User: The target is a DUF29 domain-containing protein from Cyanophyceae.

Target sequence: MEEIIELKQSIISQDWEKSLAIIEELEDMGRQDKLNNLQSFLVILLVHLIKVQVEKRVTKSWRNSIINSLLEIQKRNHLGQKSHYIKKNCWQETFQEALPRALIKASQEIFEGIEVEDLIDSLDQETLRDTTFKLINETYNLKPLEIFDLIKNSFTISTKK

Starting minibinder: SDEDEDFEELKDFVIFRVQMILNDGDGFYDEDEKELADAFKKLMKDGGKLTEEDYEKFFEKMFPGDDDDDDRR

Co-folded model of the target and the binder:
């Protein structure tokens, strides 16, 4: 990485101010990568919660996506053993960034494609937000197997006709 | 019995995770994670009877530290 090469050179030159600035840049890059990954799994979670609400059914594939996105959010949210990249009850900004992406993606999948405006008209955004935050907050309290069981019990596979 | 249900639940969970890792179209899982999942999938198919301990070992490799740290997040 060019930043690591620059860091090495600044240390050799004993330019400690530049060395610290590069270290701070590397820390920011790492944090942003983690936040981007968390947002991507939040988008997956939202897409499937939207589909469940709008299509009024649950498939095994959608429930698996809900489970897996929560497990990945939980795993990737660890900052060391005792801290988190996003703290409990602090998901509002990430949700606001993820929601437009989730709406576009869900609109492409629901009924083989609908207009985003029609999706928004069909969607109870308050319920979506509240459900999303409730599920994410469980990732701070539940073990991975308990998350798996919670979602299996909360999202009953629909009987098809 | 409760022990049979707990084992089946753990087994279902591990199978689910193996499938999600191996079907990773978005590139979220690294090569080590995929190799572990693939190795476990082959063990499940070889007709050897995998024990609860085998599924627990896979679970622990995928979620390290869960037993030590999970309630304090």
């Amino acid at each position: 990485m060019e930043e690591i090469i620059e860091l090495k050179q600044s240390i050799i030159s004993q330019d400690w101010e530049k060395s610290l600035a590069i270290i701070e840049e590397l820390e920011d890059m790492g944090r942003q990568d983690k936040l981007n990954n968390l947002q991507s799994f939040l988008v997956i979670l939202l897409v499937h919660l939207i589909k469940v609400q709008v299509e009024k059914r649950v498939t095994k594939s959608w429930r698996n996506s809900i489970i897996n996105s929560l497990l990945e959010i939980q795993k990737r949210n660890h900052l060391g053993q005792k801290s988190h990249y996003i703290k409990k009850n602090c998901w509002q900004e990430t949700f606001q960034e993820a929601l437009p992406r989730a709406l576009i993606k869900a609109s492409q999948e629901i009924f083989e494609g609908i207009e985003v405006e029609d999706l928004i008209d069909s969607l109870d955004q308050e319920t979506l937000r509240d459900t999303t935050f409730k599920l994410i907050n469980e990732t701070y309290n539940l073990k991975p197997l308990e998350i798996f069981d919670l979602i299996k019990n909360s999202f009953t596979i629909s009987t098809k006709k | 019995s409760d022990e049979d249900e707990d084992f089946e639940e753990l087994k279902d969970f591990v199978i689910f995770r193996v499938q999600m890792i191996l079907n990773d179209g978005d590139g979220f899982y690294d090569e080590d994670e995929k190799e572990l999942a693939d190795a476990f999938k082959k063990l499940m198919k070889d007709g050897g009877k995998l024990t609860e301990e085998d599924y627990e070992k896979f679970f622990e490799k995928m979620f390290p530290g869960d037993d030590d740290d999970d309630d304090r997040r």

Advisor: All structures and effects here are computed rather than measured, with each outcome resting on a prediction model's score for the interface.

User: What does the binder mutation F28L do?

Advisor: F28, in a loop, rests against target S40 and F41, and its backbone hydrogen-bonds to target R76. The variant is superior by the score and becomes the template. L28 keeps S40 and F41 but loses that hydrogen bond. The binder shifts, bringing its M20 against target N64 and its D26 against target I44 and into a salt bridge with K105. A smaller hydrophobic side chain may let it settle better.

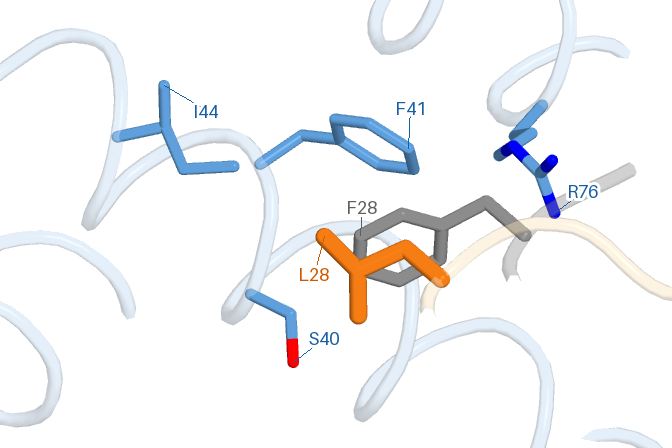
F28L beside target S40, F41, I44 and R76, with the old side chain gray, the new one orange and target residues blue. In every panel, a dashed line is a polar contact in that particular model; the text follows the consensus of the predictions, so the two can differ.

User: What about D12Q+L28E?

Advisor: D12, in the first helix, grazes target F148, while L28 lies against target S40 and F41. The pair is predicted to be damaging. Q12 still grazes F148, but E28 keeps only F41, and binder Y29 loses its contact with F41. A charge probably suits this aromatic surface poorly, though the two mutations are not separated.

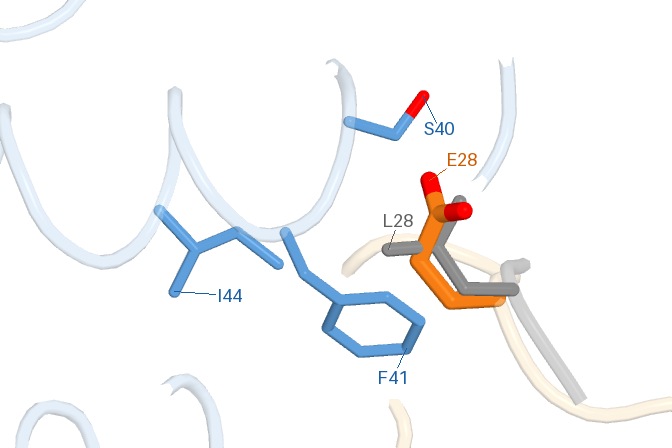
L28E with target S40, F41 and I44.

User: How does L10N+F63Y fare?

Advisor: L10, in the first helix, brushes target L145, and loop residue F63 sits against target L71, K75 and P144. This variant is inferior by the score. N10 still brushes L145, but the binder shifts and Y63 loses L71, which binder R17 now touches. Both mutations add polarity beside hydrophobic residues, so either could be responsible.

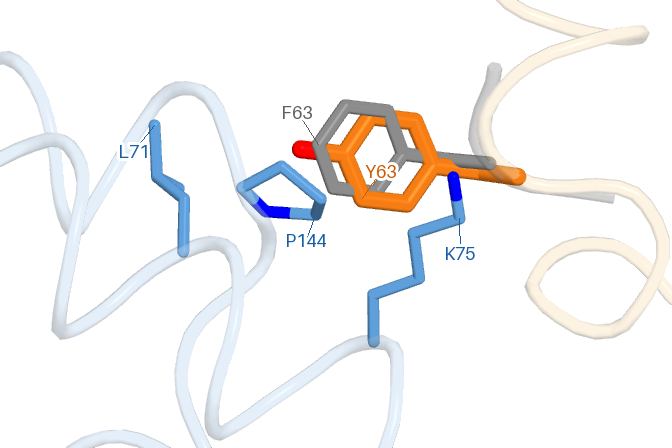
F63Y with target L71, K75 and P144.

User: And E33H?

Advisor: E33, in the second helix, forms salt bridges with target K75 and R76. Histidine is predicted to be damaging. It offers only a hydrogen bond to K75, and binder Y29 comes away from target F41. A mostly neutral side chain likely cannot replace a carboxylate between these positive charges.

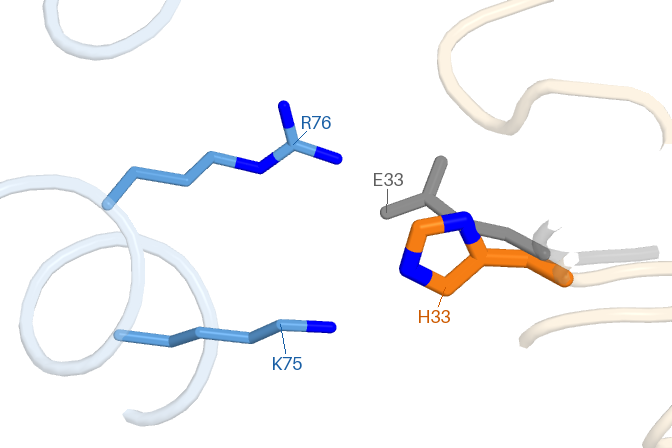
E33H with target K75 and R76.

User: What happens with D6Y+D70L?

Advisor: Neither D6, in the first helix, nor D70, in the tail, has a stable contact with the target. The combination is predicted to be advantageous and becomes the template. Y6 lightly touches target L145, while L70 makes no lasting contact. That explains little, although trimming negative charge from a very acidic binder might help.

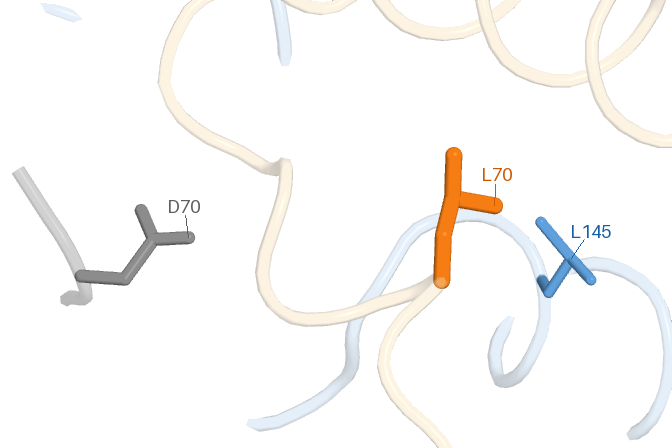
D70L and target L145, with the old binder overlaid on the new pose.

User: What about D12N+F63L+D69G+L70E?

Advisor: D12 skims target F148, F63 now rests on target P144, D69 lies against target K143, and L70 is free. By the score, the variant is inferior. L63 keeps P144, but N12, G69 and E70 have no stable partners. Binder M62 loses its backbone hydrogen bond to target K75, while binder R17 and P64 gain target L71 and H78, respectively. The losses may outweigh the gains, but no single mutation can be blamed.

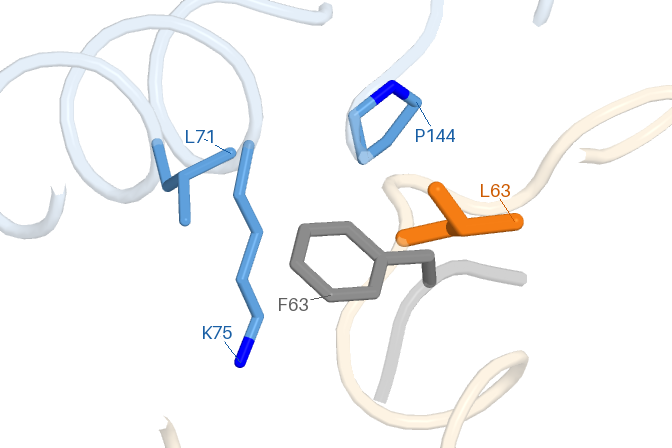
F63L with target L71, K75 and P144.

User: How about E52L+M62F?

Advisor: Both sit in the third helix, where E52 has no lasting target contact and M62 hydrogen-bonds through its backbone to target K75. The pair is predicted to be severely damaging. The model cannot place the binder reliably, so there are no new contacts to explain why.

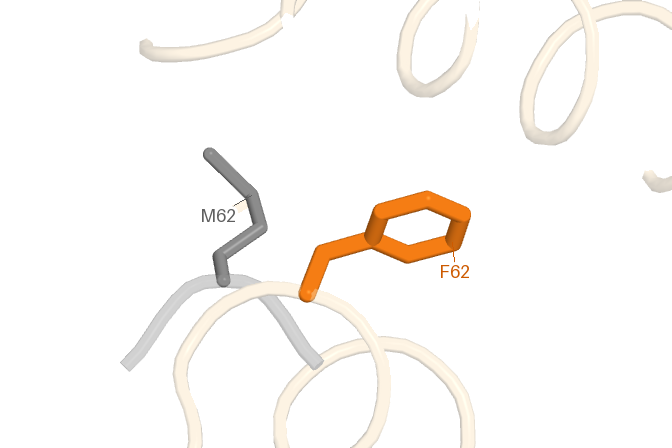
M62F overlaid on the template's pose, with no target residue near enough to draw.

User: What does F16L+E33I+F59Y+D68N do?

Advisor: F16, in the first helix, nestles against target N64, I67, N68 and F148, and F59, in the third, meets target P144. E33 forms salt bridges with target K75 and R76, and D68 with target K143. The variant is far inferior by the score, and its placement is uncertain. Removing those salt bridges while altering two aromatic contacts may be too much at once.

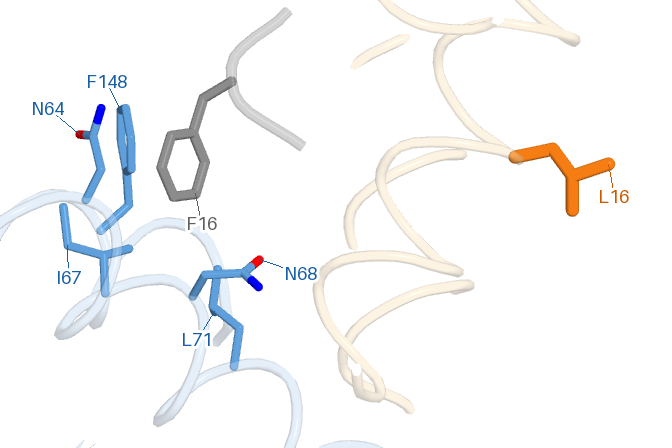
F16L overlaid on the template's pose, with target N64, I67, N68, L71 and F148.

User: And E9A+D12E+F13Y+D69F?

Advisor: E9, in the first helix, sits near the like charge of target D149. D12 grazes target F148, F13 lies among target L71, P144, L145 and F148, and D69 touches target K143. The set is predicted to be damaging. Yet Y13 keeps the same partners, and A9 brushes L145. E12 leans on F148 and forms a salt bridge with target K152, F69 reaches target Q74, H78 and P144, and binder R17 gains L71. These contacts do not explain the decline, though a hydroxyl in the hydrophobic patch could be costly.

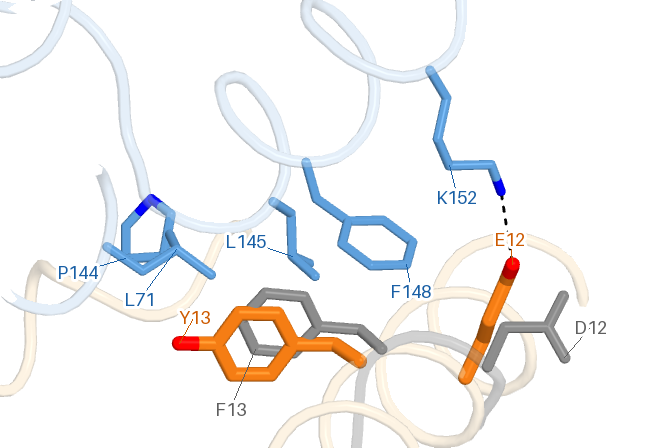
F13Y and D12E with target L71, P144, L145, F148 and K152.

User: What about E9D alone?

Advisor: E9 lies close to target D149, acid facing acid. The score rates the variant as inferior. D9 stays near D149, so in this pose shortening the side chain apparently leaves the repulsion unresolved.

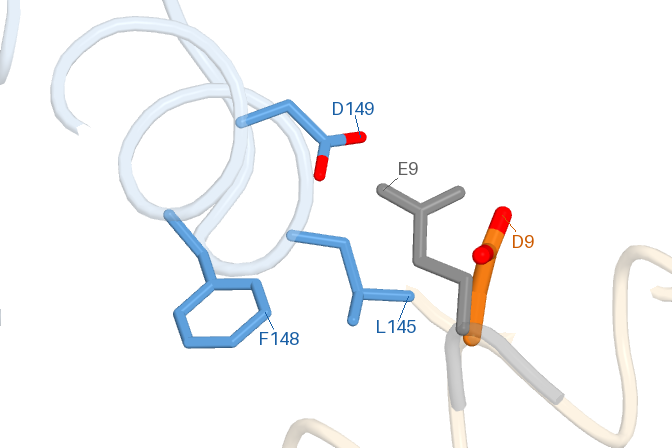
E9D with target L145, F148 and D149.

User: How does F59L+D69E fare?

Advisor: F59 touches target P144, and D69 touches target K143. These mutations are predicted to be damaging together. Neither new side chain holds a target contact, although binder R17 gains target L71. Leucine may lack the ring's reach, but the lost K143 contact could also matter.

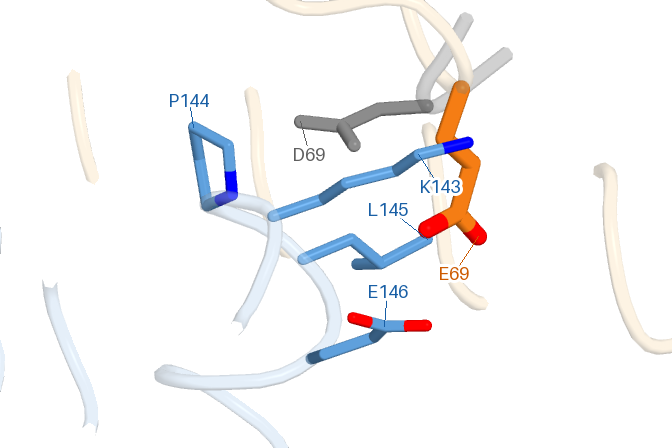
D69E with target K143, P144, L145 and E146.

User: What does E9I do?

Advisor: It replaces the acid next to target D149 with a branched hydrophobic residue. The variant is inferior by the score. I9 only skims target L145 and F148. Removing the like charge is evidently not enough, and the contacts give no clear reason for the drop.

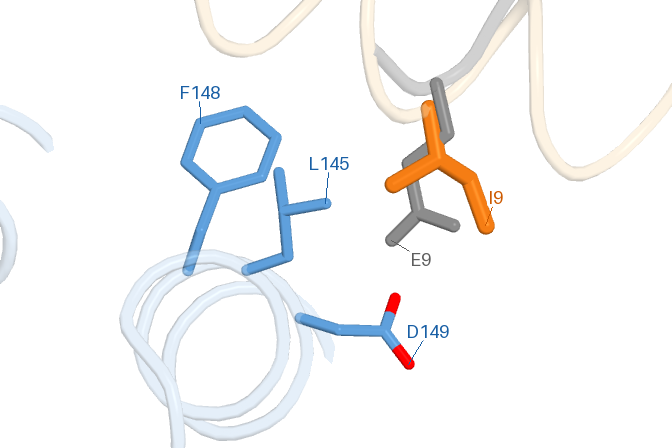
E9I with target L145, F148 and D149.

User: And E9S+D12G?

Advisor: E9 neighbors target D149, and D12 lightly touches target F148. The prediction is that the pair is damaging. S9 brushes target L145, and G12 has no stable contact. Glycine may also loosen the first helix, though its effect is not isolated.

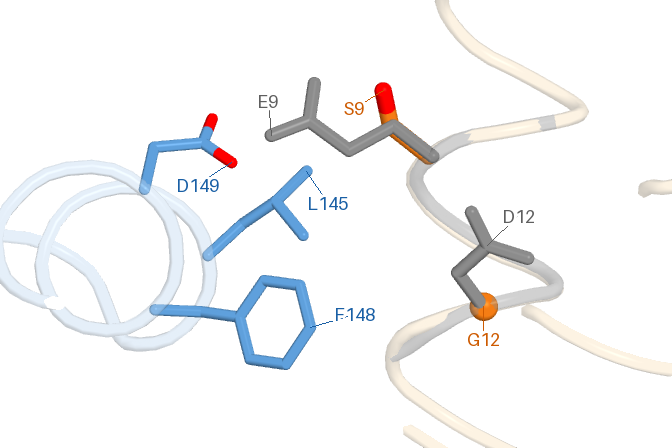
E9S and D12G with target L145, F148 and D149.

User: What happens with E9D+G25E+D32E+M62F?

Advisor: E9 is near target D149, and M62 has its backbone hydrogen bond to target K75. Neither G25, in a loop, nor D32, in the second helix, holds a target contact. The variant is superior by the score and becomes the template. The binder shifts, and D9 now forms salt bridges with target R63 and K152. Binder D12 pairs with target K60, and binder Y6 and L10 settle against target F148. Binder F13 gives up target P144 and L145, and binder F16 gives up target I67. F62 keeps the hydrogen bond, while E25 and E32 remain free.

The likely benefit is that the first helix's acids now face positive charges. E9D is inferior alone, and M62F is far inferior alongside E52L, so the gain seems to depend on the combination.

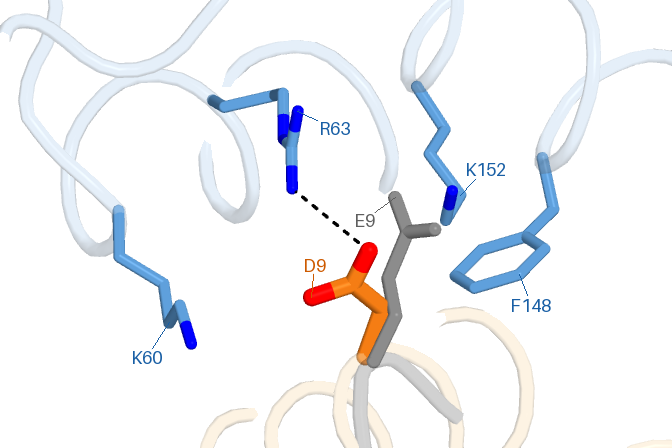
E9D with target K60, R63, F148 and K152, and the old binder overlaid on the new pose.

User: What about P64M?

Advisor: P64, at the start of the tail, just brushes target P144. The mutation is predicted to be tolerated, with about the same score, and the template stays. M64 has no lasting contact, while binder L28 gains target S40 and binder Y29 gains target E72. This position seems to contribute little.

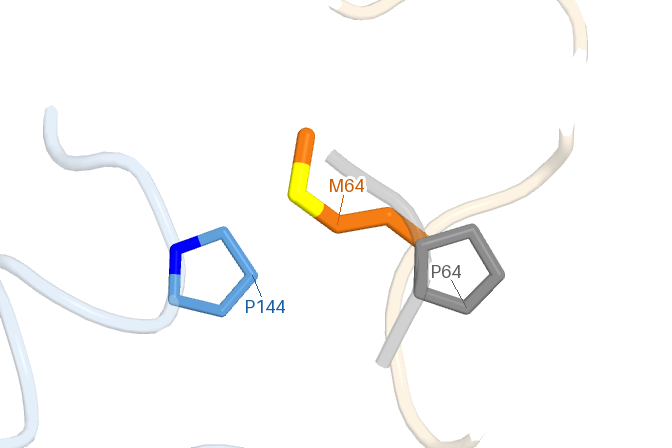
P64M with target P144.

User: How does D12Q+Y29W+E33M+F59R fare?

Advisor: D12 forms a salt bridge with target K60, and Y29 touches target F41 and hydrogen-bonds to N68. E33 pairs with target K75 and R76, though it is also near the acidic E72. F59 now sits among target L71, P144, L145 and F148. The variant is predicted to be severely damaging, with no dependable placement of the binder. Losing the salt bridges and putting a charge into a hydrophobic patch are both plausible causes.

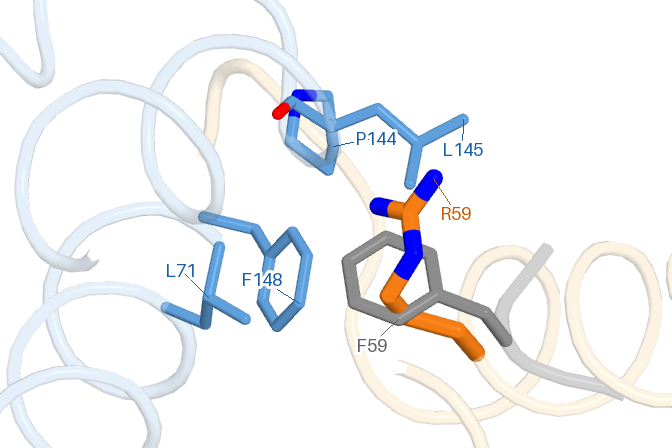
F59R overlaid on the template's pose, with target L71, P144, L145 and F148.

User: Which design is best overall?

Advisor: The best carries D6Y+E9D+G25E+F28L+D32E+M62F+D70L. It is far superior to the start by the score, and its interface is predicted with confidence.

Final minibinder: SDEDEYFEDLKDFVIFRVQMILNDEDGLYDEEEKELADAFKKLMKDGGKLTEEDYEKFFEKFFPGDDDDLDRR

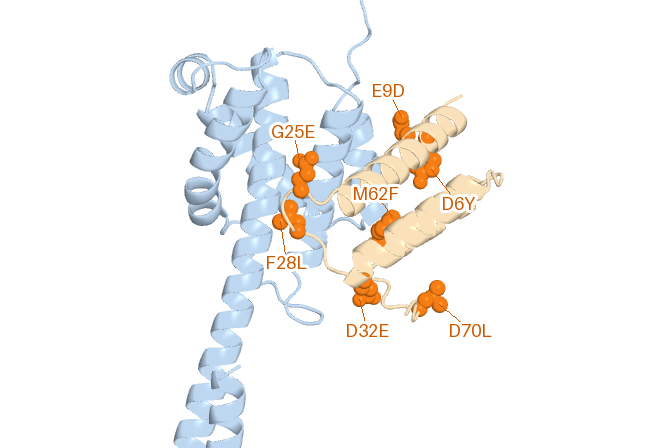
The final complex, with the target pale blue, the binder pale orange and side chains that differ from the start as orange spheres.

User: What does this target want from a binder?

Advisor: The predictions favor hydrophobic, largely aromatic side chains over target L71, P144, L145 and F148, supplied by binder Y6, L10, F13, F59 and F63. Binder F16 covers target N64 and S65. Against target F41, leucine at binder position 28 is favored over phenylalanine, with Y29 alongside. Binder Y29 and R17 hydrogen-bond to target N68, and R17 also pairs with target E72.

Around that core, they favor acids facing the target's basic residues: binder E33 for K75 and R76, D9 for R63 and K152, E5 for K152, and D12 for K60. What position 9 offers depends on the pose, since aspartate finds its partners only after the binder shifts.

They disfavor removing the acid at binder position 33. Shrinking the interface phenylalanines or adding polarity at positions 10, 13, 28, 59 and 63 also looks unfavorable, though that evidence comes from combined mutations. Extra contacts alone do not ensure stronger predicted binding.